# Side-chain variants of a nanobody against a Brassicaceae small ubiquitin-related modifier

A surface that mixes exposed nonpolar side chains with amides and charges poses a chemical problem: a binder must cover the former without stripping water from the latter and leaving them unpaired. The site examined here, on a small ubiquitin-related modifier from Brassicaceae, presented such a mixture across a short helix and its neighbouring loops. All structures and binding changes were computed, not measured.

Target sequence: MVSSSTTISASTASKSRSLTPQRKITLKVKTQQDGREDVYKIGYNAHMKKLMDACCTKRNFEKDTVRFIFGRKELKPRQTPAQLMMEEGDIIDLVTEQGGG

Starting nanobody (VHH) sequence: EVQLVESGGGVVQPGGSLRLSCAASGFTFSDYIMSWVRQAPGKGPEWVSYINSYGFRSRYADSVKGRFTISRDNSKNTLYLQMNSLRPEDTALYYCAKPNYPYDPLDFDLSSQGTLVTVSS

Computed backbone of the complex, before any changes:
Amino acid sequence: MVSSSTTISASTASKSRSLTPQRKITLKVKTQQDGREDVYKIGYNAHMKKLMDACCTKRNFEKDTVRFIFGRKELKPRQTPAQLMMEEGDIIDLVTEQGGG
Amino acid sequence: EVQLVESGGGVVQPGGSLRLSCAASGFTFSDYIMSWVRQAPGKGPEWVSYINSYGFRSRYADSVKGRFTISRDNSKNTLYLQMNSLRPEDTALYYCAKPNYPYDPLDFDLSSQGTLVTVSS
Repeated sequence: MVSSSTTISASTASKSRSLTPQRKITLKVKTQQDGREDVYKIGYNAHMKKLMDACCTKRNFEKDTVRFIFGRKELKPRQTPAQLMMEEGDIIDLVTEQGGG
Repeated sequence: EVQLVESGGGVVQPGGSLRLSCAASGFTFSDYIMSWVRQAPGKGPEWVSYINSYGFRSRYADSVKGRFTISRDNSKNTLYLQMNSLRPEDTALYYCAKPNYPYDPLDFDLSSQGTLVTVSS
């Protein structure tokens, strides 16, 4: 019988998964228009929606009028810091709509 | 089901270049960190590189920094490894891998065939 599966740390990985501590990360949101930075602490595996909602509530922004940018790409609500390999103190740029008048 | 198919391996002389590709299917490729792993003859698997889901942040093993570049094209569900300045010690079977857990990009199962890279004069 030949195993079709090879892992670098198969048995250890299984135990690590069940015992891995909750990890949180501190991120900054910088509003492009005024340069204001606000700091948010979020679970490394939490959806970015939590940060986006918190920011919009704190800044009194309507969700549909702002975009959150990381690495020149728009963040999506279901993404996580883990998927994006975010690091402590990473900056997310917030872009608000500017009215034409 | 998840399938990962590597290609682009071959025989090259020291100092040469190769570009590996990995065609992915069976999952939403653009949601995942992806990795390259290699296994030299008679040795255990060695992590080479991994790249975030958007393709702009990556990490490399010290042995390949400055010579290898990981990239991805999410519109084609394809992961790449550009290998320059190849050395005999880069000889290995190269695999692409999807992680089991989002918080540990180095914890994955190798279930693909891999692509063989041989560097010799």

Numbering ran sequentially along each chain, without an antibody scheme. In the starting model, binder residues 31, 33 and much of the stretch from 50 to 59 gathered around target Gln83, Leu84 and Met85. Each mutation was made in the best binder so far, termed the incumbent, and was carried forward only if predicted binding improved.

## Phenylalanine 56 to serine

Once phenylalanine 56 was changed to serine, the predicted interaction was severely undermined. The binder's ring had rested against Phe70 and Gly71 in a target loop, whereas the variant could not be placed reliably. A small hydroxyl-bearing side chain probably could not cover this nonpolar patch.

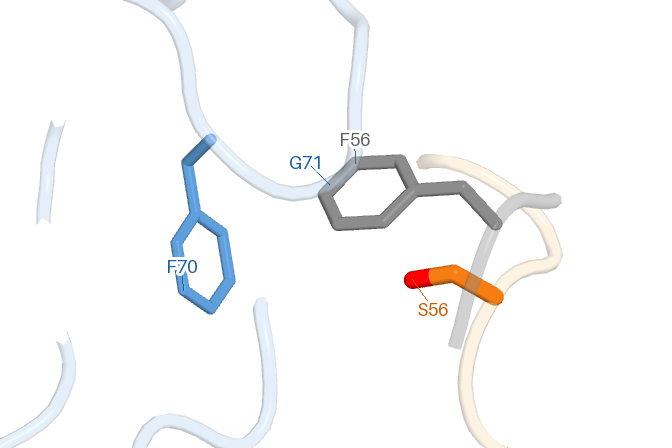
Phenylalanine 56 to serine, with the old side chain in gray, the new one in orange, and target Phe70 and Gly71 in blue. Throughout, dashed lines are the polar contacts of just the one model drawn; the description keeps to bonds found in a majority of the models.

## Phenylalanine 56 to asparagine

On mutation of phenylalanine 56 to asparagine, predicted binding suffered. The variant's position on the target was uncertain. The polar amide was presumably a poor substitute for the ring against target Phe70 and Gly71, although it cost less than serine had.

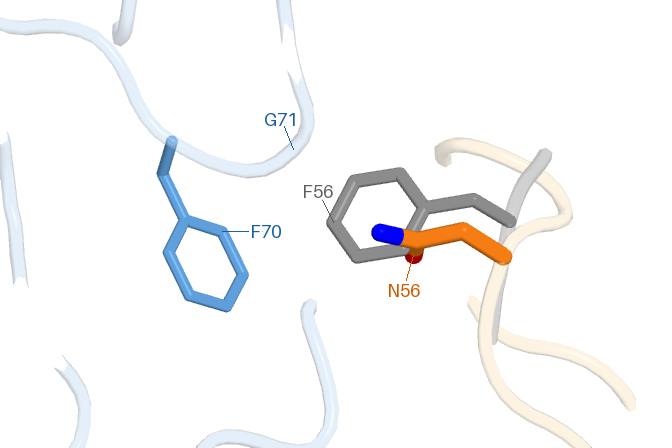
Phenylalanine 56 to asparagine, beside target Phe70 and Gly71.

## Isoleucine 51 to arginine

With isoleucine 51 changed to arginine, computed binding came out far weaker than for the incumbent. Binder Ile51 had only grazed target Met85, and the variant gave no dependable complex, so contacts did not explain the loss. This position usually faces into a nanobody's fold, where a charge might disturb the adjoining binding loop.

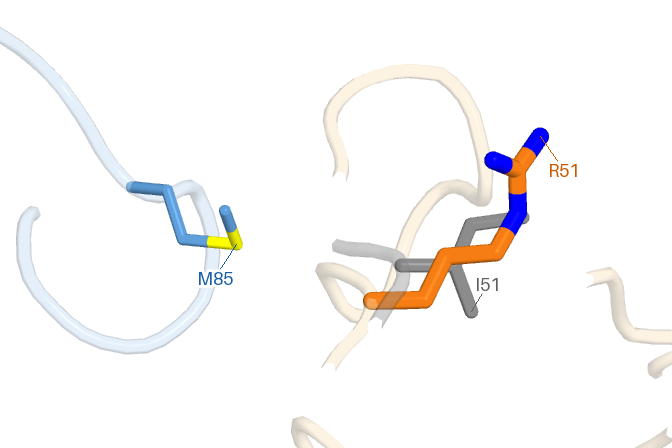
Isoleucine 51 to arginine, with target Met85.

## Arginine 59 to tyrosine

For arginine 59 to tyrosine, predicted affinity was compromised. Binder Arg59 had lain against target Met85 and formed a salt bridge with target Glu87. The tyrosine's contacts could not be assigned with confidence, but a neutral ring would not reproduce that charge pairing.

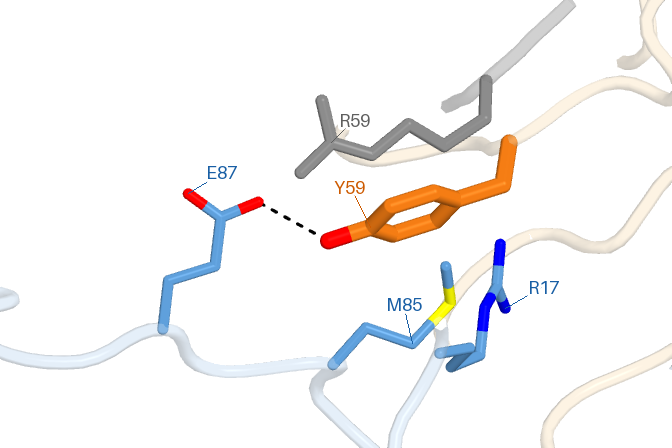
Arginine 59 to tyrosine, with target Arg17, Met85 and Glu87.

## Arginine 59 to asparagine

The arginine 59 to asparagine variant gave a predicted loss of affinity. No trustworthy arrangement emerged to replace the contacts with target Met85 and Glu87. That both a large and a small neutral residue fell short suggested a preference for arginine's charge and flexible reach.

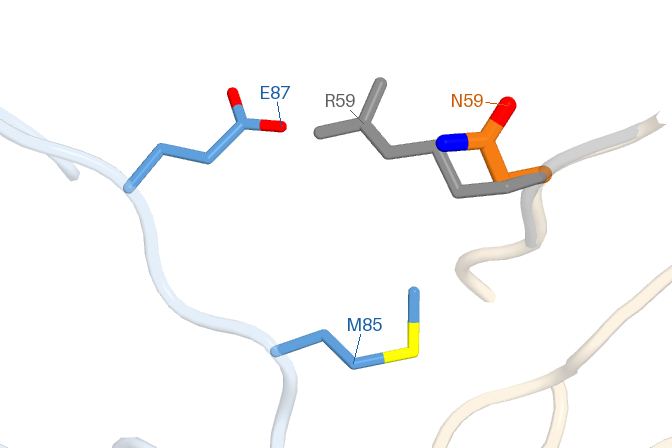
Arginine 59 to asparagine, with the variant superimposed on the earlier design's pose and target Met85 and Glu87 shown.

## Isoleucine 33 to asparagine

Once isoleucine 33 became asparagine, the modelled interaction was greatly weakened. The isoleucine had sat against target Gln83 and Met85, while the variant's binding geometry remained unresolved. Since the residues are broadly similar in size, placing a polar amide beside the target methionine was the likely difficulty.

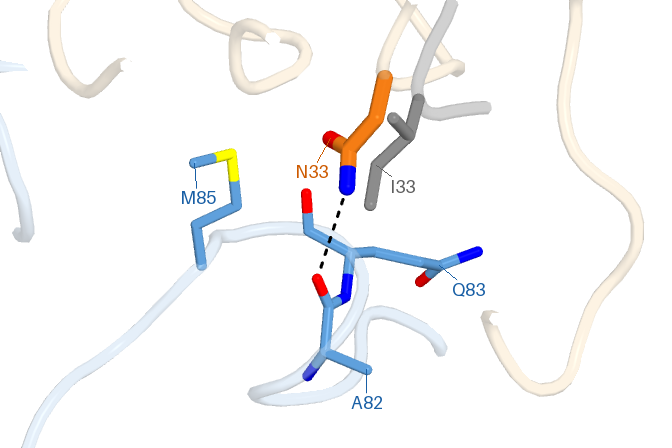
Isoleucine 33 to asparagine, with target Ala82, Gln83 and Met85.

## Tyrosine 101 to glutamate

On mutation of tyrosine 101 to glutamate, predicted binding was essentially unaffected. Neither residue engaged the target consistently, which probably accounted for the tolerance. The salt bridge from binder Arg59 to target Glu87 disappeared, suggesting that this pairing was not the whole of that arginine's contribution. The starting design remained the incumbent.

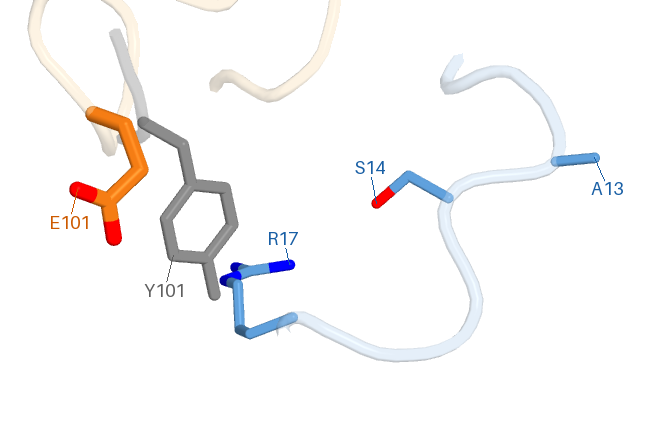
Tyrosine 101 to glutamate, with target Ala13, Ser14 and Arg17.

## Arginine 57 to leucine

With arginine 57 changed to leucine, predicted binding came out much weaker than for the incumbent. The arginine had contacted target Met85 and Glu87, hydrogen-bonded to the Met85 backbone, and formed salt bridges with target Glu87 and Asp90. The variant could not be positioned with confidence. Leucine offers neither a charge nor a side-chain hydrogen-bond donor, and so appeared ill suited to this acidic loop.

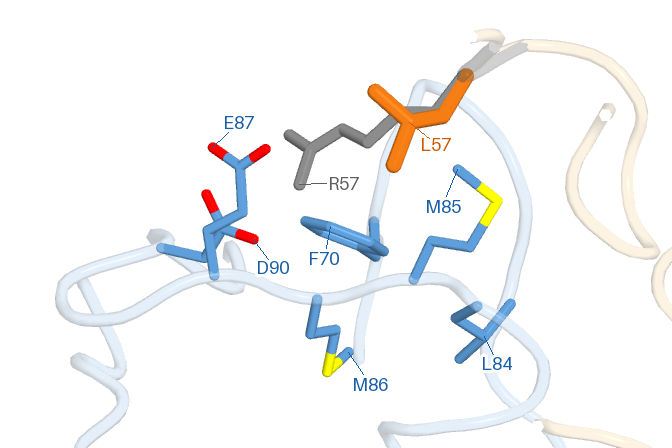
Arginine 57 to leucine, with the variant superimposed on the earlier design's pose near target Met85, Glu87 and Asp90.

## Isoleucine 33 to valine

The isoleucine 33 to valine variant gave a predicted gain in affinity and became the incumbent. Valine kept the contacts with target Gln83 and Met85, while the binder shifted and its Phe56 reached target Lys73. Removing a methylene may have allowed better seating while preserving the nonpolar character that asparagine lacked.

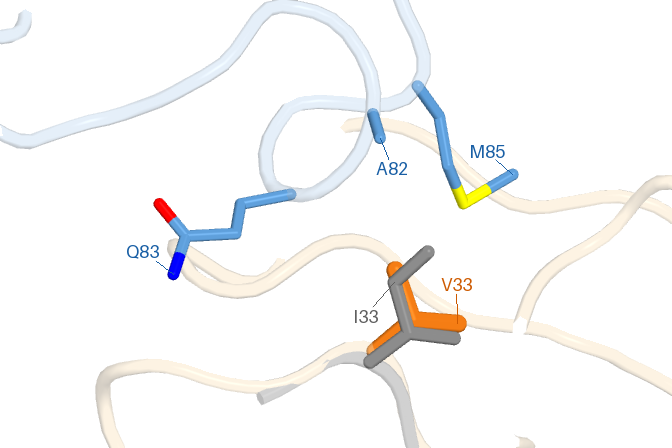
Isoleucine 33 to valine, with target Ala82, Gln83 and Met85.

## Serine 53 to isoleucine

Once serine 53 was changed to isoleucine, the predicted interaction was strengthened, and the mutation joined Val33 in the incumbent. The serine's side-chain hydrogen bond to the backbone of target Gln83 was lost, but the bond between their backbones persisted, and packing spread from Gln83 to target Gln79 and Leu84. The added coverage plausibly outweighed the missing hydroxyl. The binder also moved, and its Asp109 gained a hydrogen bond to target Ser9.

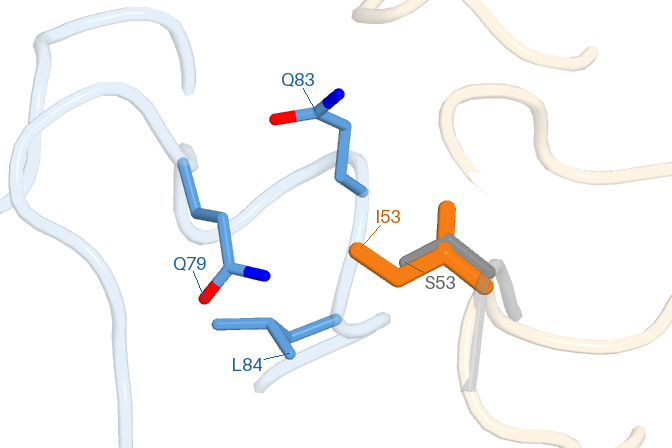
Serine 53 to isoleucine, with the old binder superimposed on the new pose and target Gln79, Gln83 and Leu84 shown.

## Leucine 110 to tyrosine

On mutation of leucine 110 to tyrosine, computed binding was about unchanged, and the incumbent was retained. Leucine had merely brushed target Thr6, Thr7 and Ile8, and tyrosine found no lasting partner, consistent with a peripheral position. As the complex rearranged, binder Tyr103 met target Ala82, while hydrogen bonds were lost from binder Tyr54 to the target Glu74 backbone and from binder Asp109 to target Ser9.

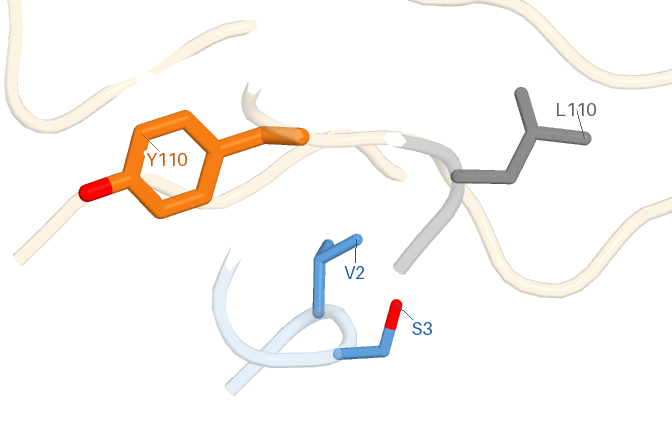
Leucine 110 to tyrosine, with the old binder superimposed on the new pose and target Val2 and Ser3 shown.

## Tyrosine 54 to phenylalanine

With tyrosine 54 changed to phenylalanine, predicted binding came out weaker than for the incumbent. The ring still lay against target Lys73 and Leu84, but the hydrogen bonds to target Gln79 and the Glu74 backbone vanished, as did that between binder Asp109 and target Ser9. Because the preceding variant had shed the Glu74 and Ser9 bonds without net cost, the hydroxyl's bond to Gln79 may have mattered most.

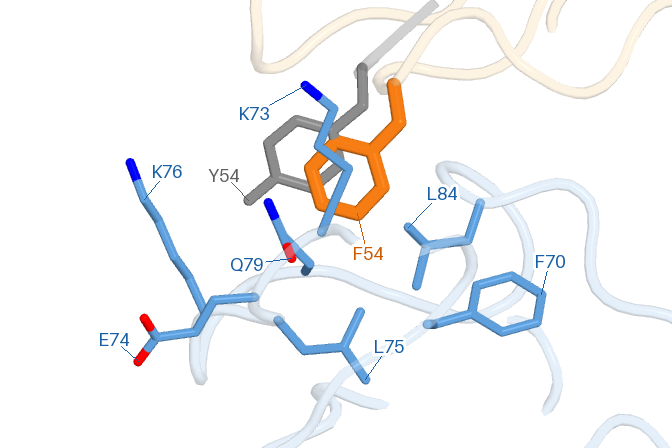
Tyrosine 54 to phenylalanine, with target residues including Lys73, Glu74, Gln79 and Leu84.

## Phenylalanine 56 to isoleucine

For phenylalanine 56 to isoleucine, predicted affinity was severely compromised. Isoleucine still touched target Phe70, Gly71 and Lys73, but the binder shifted, parting its Arg59 from target Met85 and its Asp109 from target Ser9. Together with the serine and asparagine variants, this suggested that the site favored a broad, flat ring and that hydrophobicity alone was insufficient.

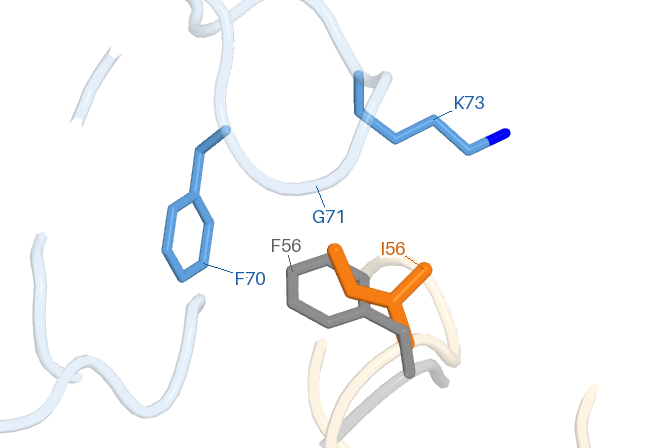
Phenylalanine 56 to isoleucine, with target Phe70, Gly71 and Lys73.

## Arginine 57 to asparagine

The arginine 57 to asparagine variant gave a large predicted loss of affinity. Arginine's network with target Met85, Glu87 and Asp90 gave way to a poorly defined complex. Asparagine can donate hydrogen bonds but, like leucine, is shorter and uncharged, which pointed to length and positive charge as the missing properties.

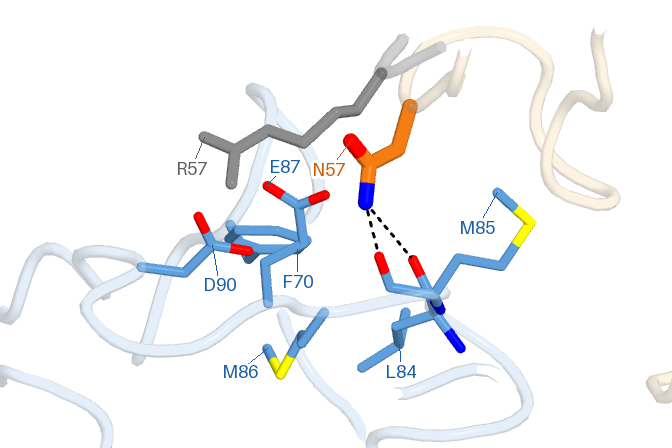
Arginine 57 to asparagine, with target residues including Met85, Glu87 and Asp90.

## Tyrosine 103 to glycine

Once tyrosine 103 became glycine, the modelled interaction was strengthened, and this variant became the incumbent. Tyrosine had leaned on target Thr80, whereas glycine only skimmed target Ala82 and Gln83. The binder repositioned and its Pro102 met target Gln83, although its Arg57 lost the salt bridge with target Glu87 and its Asp109 the hydrogen bond to target Ser9. Reduced bulk or greater backbone freedom may have let the loop settle against the target helix.

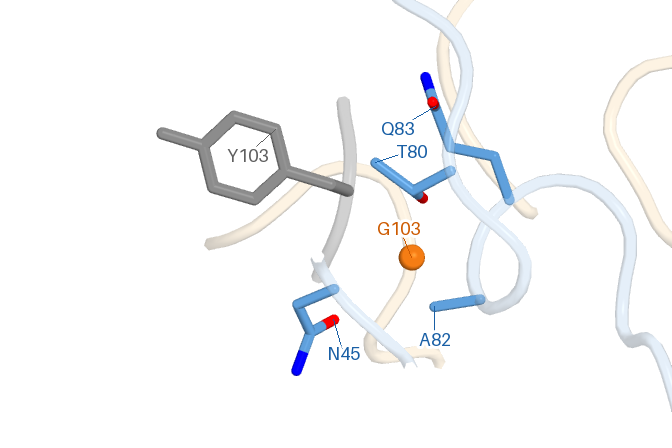
Tyrosine 103 to glycine, with target Asn45, Thr80, Ala82 and Gln83.

## Aspartate 104 to asparagine

On mutation of aspartate 104 to asparagine, predicted binding was essentially unaffected, and the change was not kept. Although the binder's placement altered, neither residue maintained contact with the target, so the charge here probably mattered little.

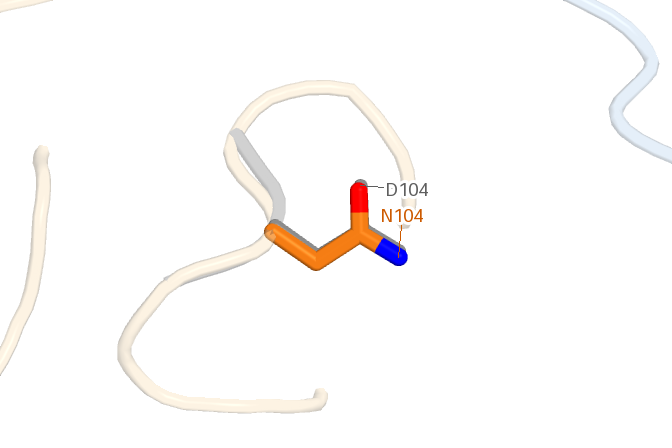
Aspartate 104 to asparagine, with the old binder superimposed on the new pose and no target residue near enough to draw.

## The resulting design and the preferences of the site

The best design combined isoleucine 33 to valine, serine 53 to isoleucine and tyrosine 103 to glycine. Its predicted binding was far better than that of the starting design, and its interface was modelled with confidence.

Final sequence: EVQLVESGGGVVQPGGSLRLSCAASGFTFSDYVMSWVRQAPGKGPEWVSYINIYGFRSRYADSVKGRFTISRDNSKNTLYLQMNSLRPEDTALYYCAKPNYPGDPLDFDLSSQGTLVTVSS

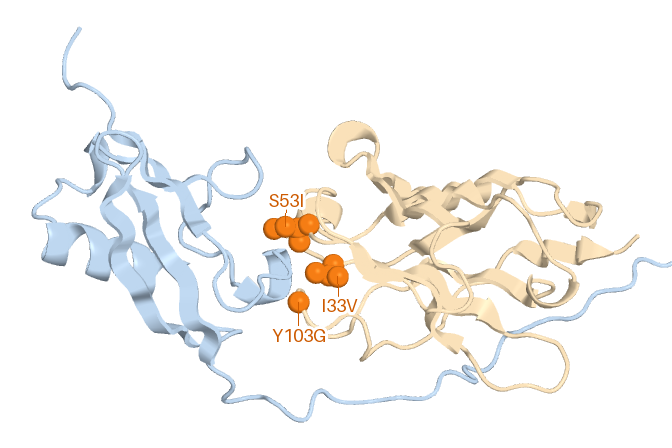
The whole final complex, with the target in pale blue, the binder in pale orange, and side chains that differ from the start as orange spheres.

The predictions favored an interface carried mainly by binder residues 50 to 59. Against target Gln79, Gln83 and Leu84, they preferred nonpolar isoleucine at 53, alongside a tyrosine at 54 that supplied both a ring and a hydrogen-bonding hydroxyl. Position 56 was best served by an aromatic ring over target Phe70, Gly71 and Lys73. At 57 and 59, long cationic arginines flanked target Met85 and paired with target Asp90 and Glu87, respectively. Binder Asp31, Tyr50, Asn52 and Pro102 also made contacts but were not varied.

Near the target helix, the predictions favored modest bulk, with valine at binder position 33 and glycine at 103, while the mutations tried at 101, 104 and 110 made little difference. They argued against a polar amide at 33, arginine at 51, removal of the hydroxyl at 54, nonaromatic residues at 56, and neutral replacements at 57 or 59.